Nanobody mutations at a charged helical surface of MJ0944

How does a binder hold on to a surface rich in glutamate and lysine? Their charged tips are already well served by water, so burying them has a cost that hydrogen bonds, salt bridges and packing along their carbon stems must repay. This is the problem posed by a largely helical site on MJ0944, an uncharacterized protein from Methanocaldococcus jannaschii.

Target sequence: MLIGILSKKYVKEILELLNEKGELHFSQIHKEIPTHMSSLNRTLNELVKLGLISKRKEDNKQALPKTYYKLTPLGKKALLLYEVEKIIENSKNNQNIIIQIINGKNHNIINAKIVNIHNK

Starting nanobody: EVQLVESGGGLVQPGGSLRLSCAASGFTFSSYWMSWVRQAPGKGLEWIGRILKSGSALYNPSLESLVTISRDNSKNTLYLQMNSLRAEDTATYYCAREAPGSLAGYTVDGLDVWGQGTTVTVSS

Structure prediction before any mutation:
């Protein structure tokens, strides 16, 4: 379930890192995320399996080719869930909201409004 | 001119709490990742943590239980909340801006603009 993986420790930060910095190899990600290498590797593999990030091996004939990771279109869409969560948390119990998601080819935009609904 | 100005330092008793502020000016604060760094007397710089544009924070694992970093982009202000302070937390505390495109990780090497620091003394 998407919400389950998105709530795991460091997943939000990994996805945000790749969204901001672009494609990174494992050691670059590990330098930015304060977890053990084995835990990071397991988390990255889970994100790849779920299609939120993709991986490729460097094909430049070096002795130890690096594995690179980048955010997929699905992964970029999944970041919207963190934004929606923040909007809901900030809206408090006595407010109604309308959330508009504009999904473009290269970007996503979320507009949120607090709306009074009289027909309750 | 790009500026960062820390405030809120002072004398606090062991076990106490303190909130530091960092006022940013001269740049688009909301477009930058920000860090807190400290330097105890006679020691080297110790990176405390960073905060992403989104408000998500990453911490030095040795300090994670003691500190909380937050930001208010509408006020161009970075905050450091410190709890359960100990004598070893006596230091000068700096806020710093992460250079665009930096991949320095949990080091100070990627910090391009620094504040002047605010001194916190933890003493009974």
């Amino acid at each position: 379930m998407l919400i389950g993986i998105l709530s795991k420790k460091y997943v939000k930060e990994i996805l945000e890192l790749l969204n901001e910095k672009g494609e990174l190899h494992f050691s670059q990600i590990h330098k930015e995320i304060p977890t053990h290498m084995s835990s990071l590797n397991r988390t990255l593999n889970e994100l790849v399996k779920l299609g939120l990030i993709s991986k490729r091996k460097e094909d430049n004939k070096q002795a130890l080719p690096k594995t690179y990771y980048k955010l997929t279109p699905l992964g970029k869409k999944a970041l919207l869930l963190y934004e929606v969560e923040k909007i809901i948390e900030n809206s408090k119990n006595n407010q109604n909201i309308i959330i508009q998601i504009i999904n473009g080819k290269n970007h996503n935009i979320i507009n949120a409004k607090i709306v009074n609904i009289h027909n309750k | 001119e790009v500026q960062l100005v820390e405030s809120g330092g002072g004398l606090v008793q062991p076990g106490g709490s303190l909130r530091l502020s960092c006022a940013a000016s001269g740049f688009t604060f909301s477009s930058y990742w920000m860090s807190w760094v400290r330097q105890a007397p006679g020691k080297g710089l110790e990176w405390i943590g960073r905060i992403l544009k989104s408000g998500s924070a990453l911490y030095n694992p040795s300090l994670e239980s003691l500190v909380t970093i937050s930001r208010d982009n509408s006020k161009n202000t970075l905050y450091l909340q410190m709890n359960s302070l100990r004598a070893e937390d006596t230091a000068t505390y700096y806020c710093a801006r992460e250079a665009p495109g930096s991949l320095a990780g949990y080091t100070v090497d990627g910090l391009d603009v620094w504040g002047q620091g605010t001194t916190v003394t933890v003493s009974s």

All three binding loops, CDR1, CDR2 and CDR3, meet the target. Each mutant is built on and compared with the reference, the best design so far, which is initially the starting nanobody. Every gain, loss or lack of change described here, like every structure, is estimated by computation rather than measured.

Q: What does W33S, in CDR1, do?

A: It gives a predicted loss. The binder's Trp33 lies against target Leu17, Glu20 and Lys21, whereas the serine mutant cannot be placed reliably on the target. The broad indole ring probably covers the leucine and the neighboring carbon stems in a way that a small hydroxyl side chain cannot. Trp33 stays.

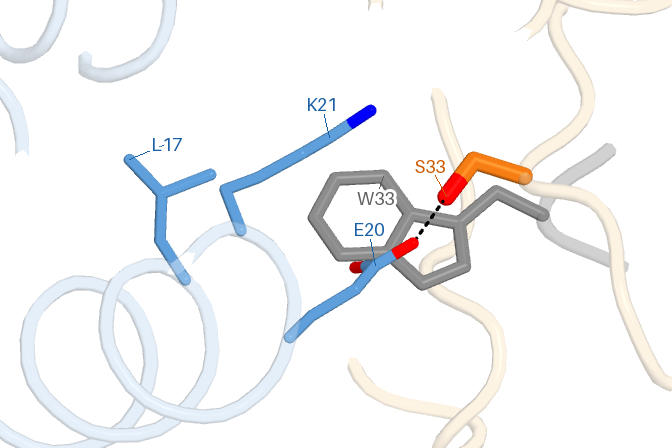
W33S beside target Leu17, Glu20 and Lys21, with the old side chain in gray, the new one in orange and target residues in blue. Each close-up shows one of several predicted models, with close polar atoms joined by dashes; the discussion ignores those that don't recur across predictions.

Q: How does A57Y/G101Y, which puts tyrosines into CDR2 and CDR3, fare?

A: Predicted binding is weaker, and the pair is dropped. In the reference, binder Ala57 only grazes target Glu13, and binder Gly101 only grazes target Lys21. The mutant has no dependable modelled arrangement. One or both rings may be hard to accommodate, but their effects cannot be separated.

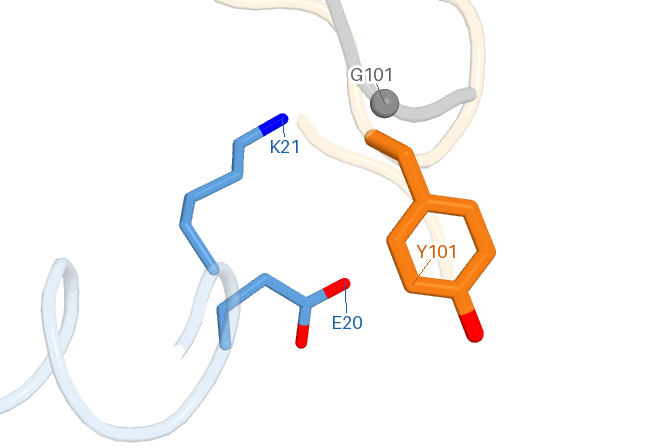
G101Y with target Glu20 and Lys21.

Q: What follows from adding a methyl group in CDR2 with S56T?

A: The predicted effect is positive, and this mutant becomes the reference. Binder Ser56 touches and hydrogen-bonds to target Glu13. Threonine gives up that bond but rests against target Lys12, Glu13 and Glu16, suggesting that wider coverage of the helix is worth the exchange.

Nearby contacts also shift. At target Glu20, binder Trp33 trades packing for a hydrogen bond, Leu52 gains packing, and Lys53 trades its salt bridge for a backbone hydrogen bond. Binder Ser54 loses its bond to target Glu16.

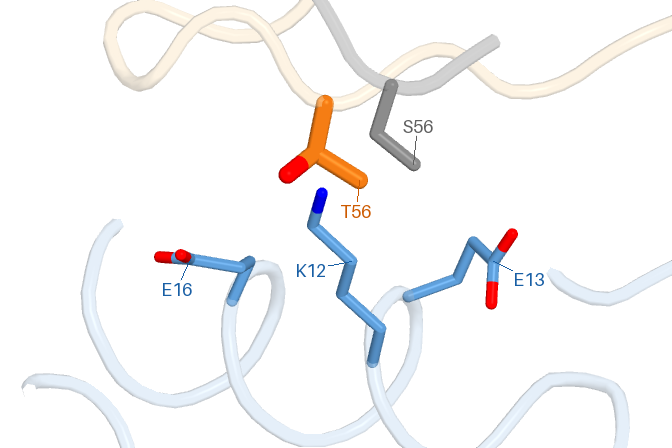
S56T with target Lys12, Glu13 and Glu16.

Q: What is the effect of G101Q in CDR3?

A: Predicted binding is about the same, so Gly101 is retained. Glutamine, like glycine, hardly reaches target Lys21. Binder Pro100 gains a backbone hydrogen bond to that lysine, while binder Tyr106 loses its packing against target Glu32. There seems to be room for a flexible side chain here, but little for it to do.

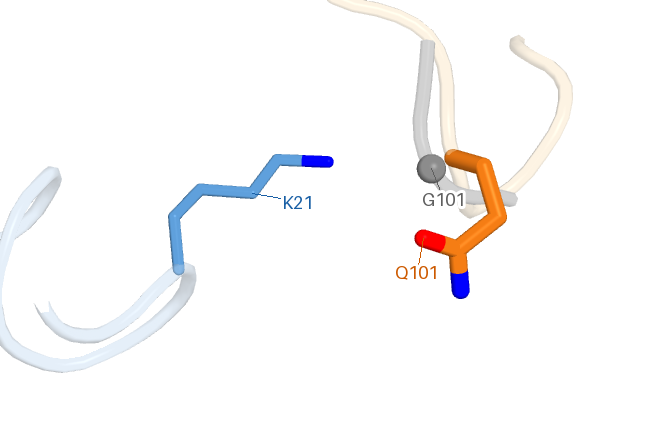
G101Q with target Lys21.

Q: What happens with K53N in CDR2?

A: The result is a large predicted loss, and Lys53 stays. This binder lysine lies against target Glu20 and makes a backbone hydrogen bond to it. With asparagine, no convincing complex emerges. The shorter, neutral side chain may give up both packing and a favorable charge near an acidic patch.

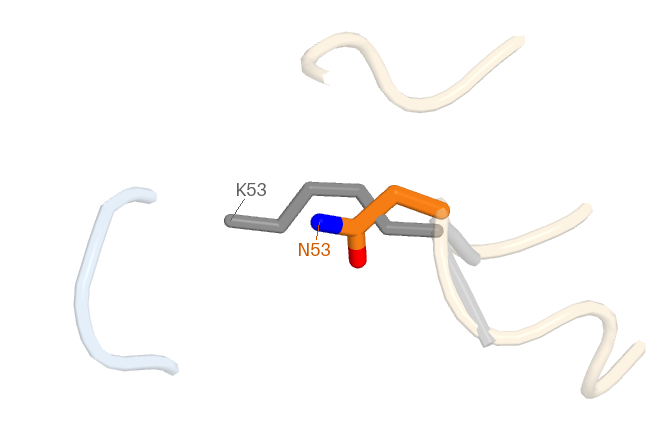
K53N, with the reference binder superimposed on the mutant.

Q: How does an aromatic ring in CDR3, L103F, compare?

A: The predicted effect is neutral, and the reference keeps leucine. Binder Leu103 now contacts target Lys21, Gln28 and Glu32, with a backbone hydrogen bond to Lys31. Phenylalanine preserves most of this, touching target Leu24 in place of Gln28. Hydrogen bonds from binder Gly105 to target Glu32 and from binder Tyr106 to the target Ile33 backbone disappear, perhaps offsetting whatever the larger ring offers.

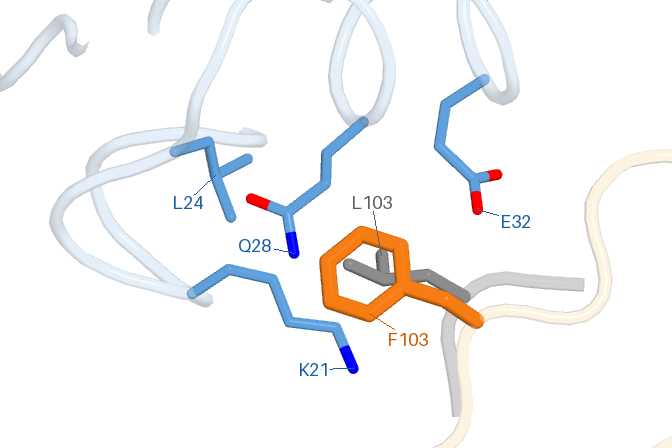
L103F with target Lys21, Leu24, Gln28 and Glu32.

Q: What does L58H/Y106W, spanning CDR2 and CDR3, do?

A: Predicted binding is far weaker, and neither mutation is kept. Binder Leu58 rests on target Glu13. Binder Tyr106 lies along target Glu32, Ile33 and Pro34, where a helix gives way to a loop, and hydrogen-bonds to the Ile33 backbone. The mutant's position on the target is uncertain. A polar ring at 58, a bulkier ring at 106, or both could be responsible.

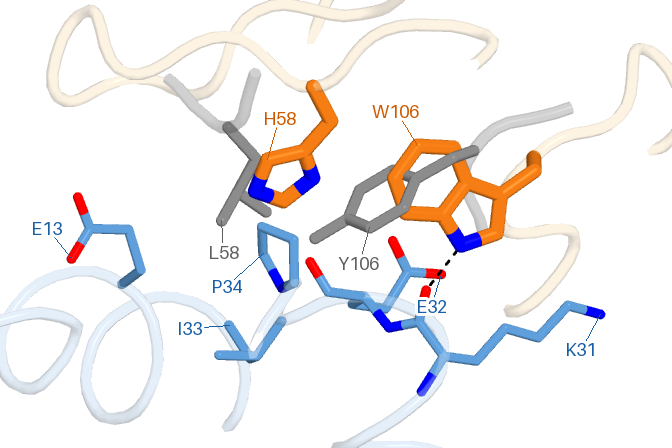
L58H/Y106W with target Glu13, Lys31, Glu32, Ile33 and Pro34.

Q: What about L58I, which swaps the CDR2 leucine for its isomer?

A: This is a predicted gain, making S56T/L58I the reference. Isoleucine keeps the contact with target Glu13 and also reaches target Pro34. Branching closer to the backbone plausibly positions nonpolar surface against the proline ring without adding bulk.

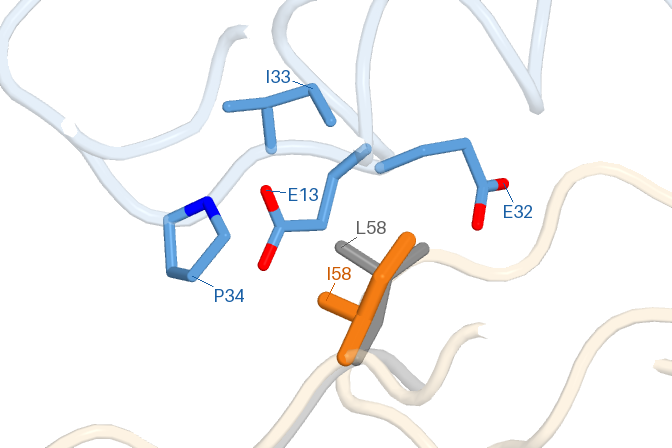
L58I with target Glu13, Glu32, Ile33 and Pro34.

Q: How does Y59V, at the next CDR2 position, fare?

A: Predicted binding is essentially unchanged, and Tyr59 remains. Either side chain only brushes target Pro34, which may explain why size matters so little. Binder Ser54 picks up packing against target Glu16 without evident benefit.

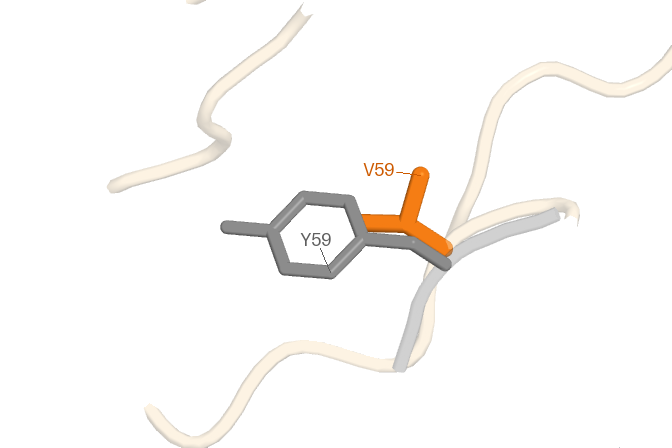
Y59V in the binder.

Q: What results from placing a negative charge in CDR3 with L103D?

A: The predicted effect is negative, so leucine stays. Aspartate forms a salt bridge with target Lys31 but loses leucine's backbone bond to that residue and its packing against target Lys21, Gln28 and Glu32. Binder Tyr106 gains packing and a backbone bond with target Lys31, while binder Ser54 loses its backbone bond to target Lys86. The new charge pair apparently does not repay the lost nonpolar coverage.

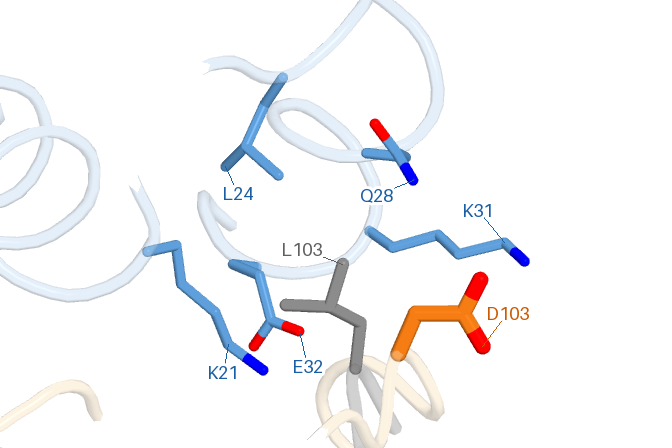
L103D with target Lys21, Leu24, Gln28, Lys31 and Glu32.

Q: And from placing a positive charge in CDR2 with L52K?

A: A large loss is predicted, and Leu52 is retained. This binder leucine sits against target Glu16 and Glu20. Lysine might seem a natural partner for them, yet the mutant finds no well-defined placement. The position probably needs compact, nonpolar packing and may be too enclosed for a charged tip.

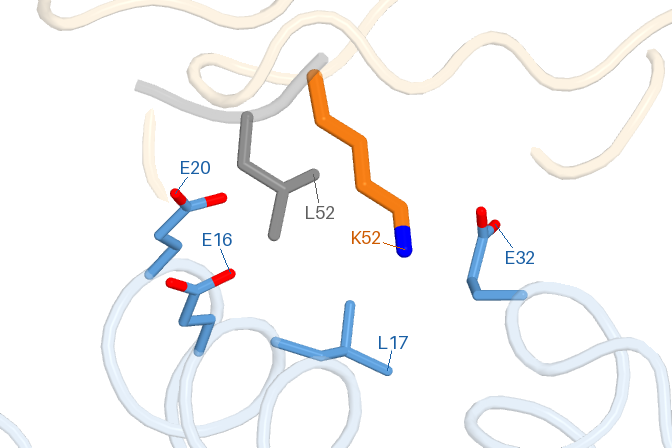
L52K with target Glu16, Leu17, Glu20 and Glu32.

Q: What does E98D/A104G, trimming two CDR3 residues, do?

A: Predicted binding weakens, and the pair is set aside. Neither acid at binder position 98 contacts the target consistently, and position 104 keeps its backbone hydrogen bond to target Glu32, so the local contacts do not explain the result.

The differences appear in CDR2. Binder Leu52 loses its packing against target Glu16 and Glu20, binder Lys53 exchanges its backbone bond to Glu20 for a salt bridge, and binder Ser54 and Thr56 gain hydrogen bonds to Glu16. Polar contacts may again be a poor substitute for packing.

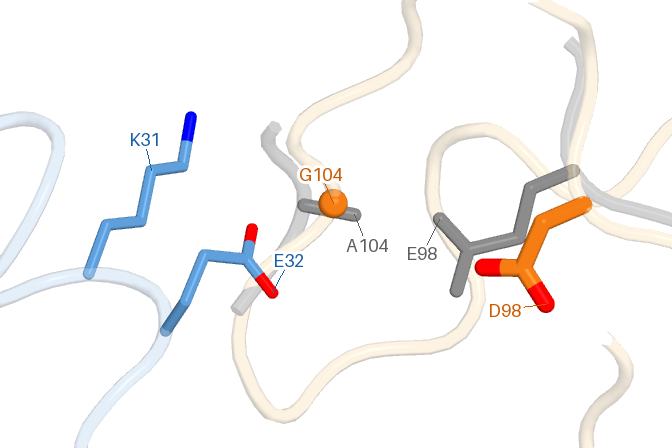
E98D/A104G with target Lys31 and Glu32.

Q: What does A104G/Y106G, also within CDR3, do?

A: Predicted binding is stronger, and both mutations join the reference. Binder Gly104 keeps the backbone bond to target Glu32. Position 106 gives up its packing against target Pro34 and now only skims target Lys31. These contacts do not account for the gain, though glycines might let the loop settle with less strain. The contrast with E98D/A104G shows that the accompanying mutation matters, but neither mutant tests A104G alone.

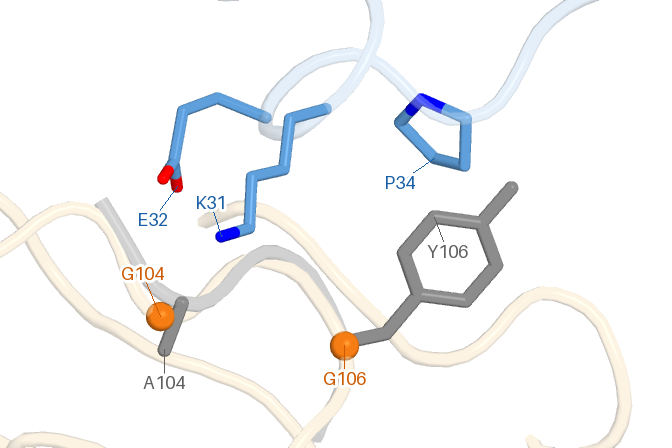
A104G/Y106G with target Lys31, Glu32 and Pro34.

Q: How does K53R/G105A, in CDR2 and CDR3, compare?

A: The predicted effect is strongly negative, and the reference stands. Binder Lys53 has packing and a backbone bond with target Glu20, and binder Gly105 has a backbone bond to target Glu32. The mutant yields no trustworthy complex. Arginine preserves the charge but has a broader tip, while alanine restricts backbone shape. Either could disturb the fit.

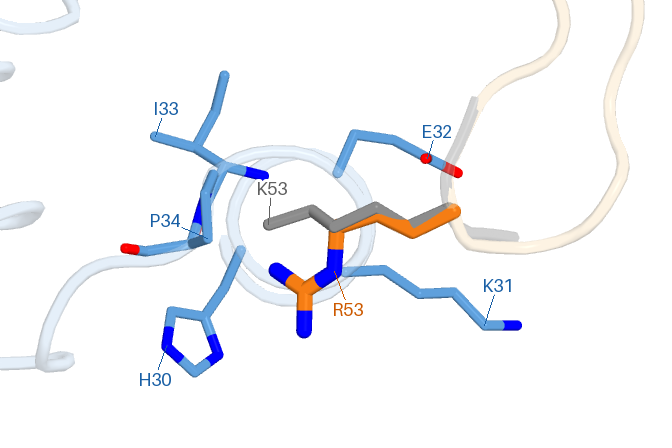
K53R with target His30, Lys31, Glu32, Ile33 and Pro34, and the reference binder superimposed on the mutant.

Q: What is the effect of L103Y in CDR3?

A: It brings a predicted loss and is not kept. Tyrosine maintains the contacts with target Lys21, Gln28 and Lys31 but touches Leu24 in place of Glu32. Binder Ser102 and Gly105 lose their backbone bonds to target Lys21 and Glu32, respectively, and binder Thr56 loses its packing against target Lys12.

Binder Glu64 gains a salt bridge with target Lys9, but binder Glu98 comes close to the like-charged target Glu32. Since phenylalanine is tolerated in an earlier reference, the cause may be the added hydroxyl or the altered loop around it, rather than the ring alone.

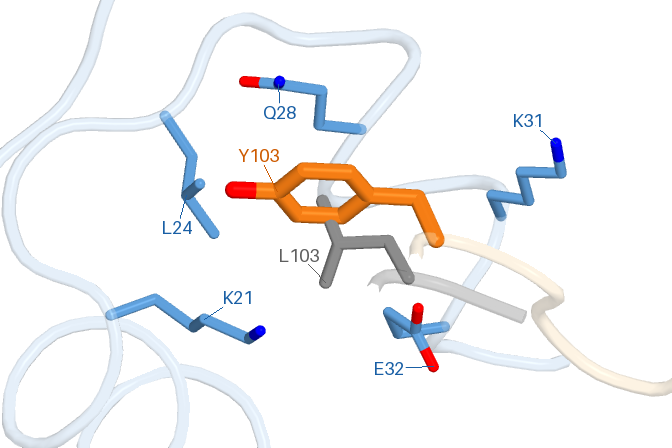
L103Y with target Lys21, Leu24, Gln28, Lys31 and Glu32.

The best design overall is S56T/L58I/A104G/Y106G. Its predicted binding is far stronger than that of the starting nanobody, and its interface is modelled with moderate confidence.

Final sequence: EVQLVESGGGLVQPGGSLRLSCAASGFTFSSYWMSWVRQAPGKGLEWIGRILKSGTAIYNPSLESLVTISRDNSKNTLYLQMNSLRAEDTATYYCAREAPGSLGGGTVDGLDVWGQGTTVTVSS

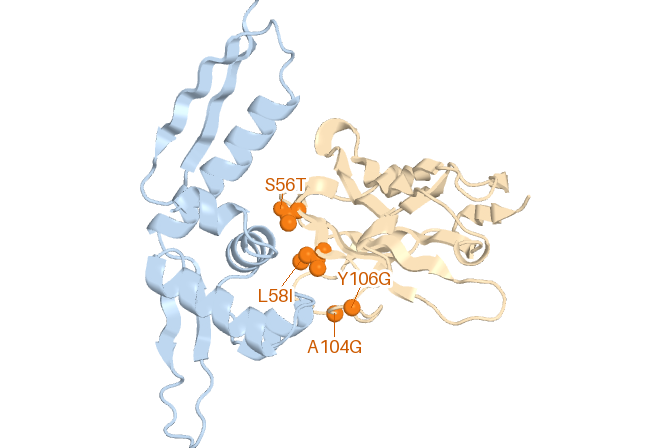
The whole final complex, with the target in pale blue, the binder in pale orange and the side chains that differ from the start as orange spheres.

The predictions favor a binder that packs against this target's charged helices and secures itself with backbone hydrogen bonds. Binder Trp33 supplies a broad ring over target Leu17 and Lys21, binder Leu52 a nonpolar side chain against target Glu16 and Glu20, and binder Lys53 a long chain beside Glu20. Threonine at 56 and isoleucine at 58, both branched near the backbone, extend the coverage around target Glu13 and Pro34. Binder Arg50, which forms a salt bridge with target Glu32, is untested, as are the contact residues Ser54, Pro61 and Ser102.

In CDR3, the predictions favor leucine at 103, with phenylalanine comparable where tested, followed by glycines from 104 to 106, with positions 104 and 105 bonding to target Glu32 through the backbone. They argue against small polar replacements at 33 and 53, tyrosine at 103, and the combinations A57Y/G101Y, L58H/Y106W, E98D/A104G and K53R/G105A. They also disfavor replacing Leu52 with lysine or Leu103 with aspartate, even though the target offers an opposite charge nearby.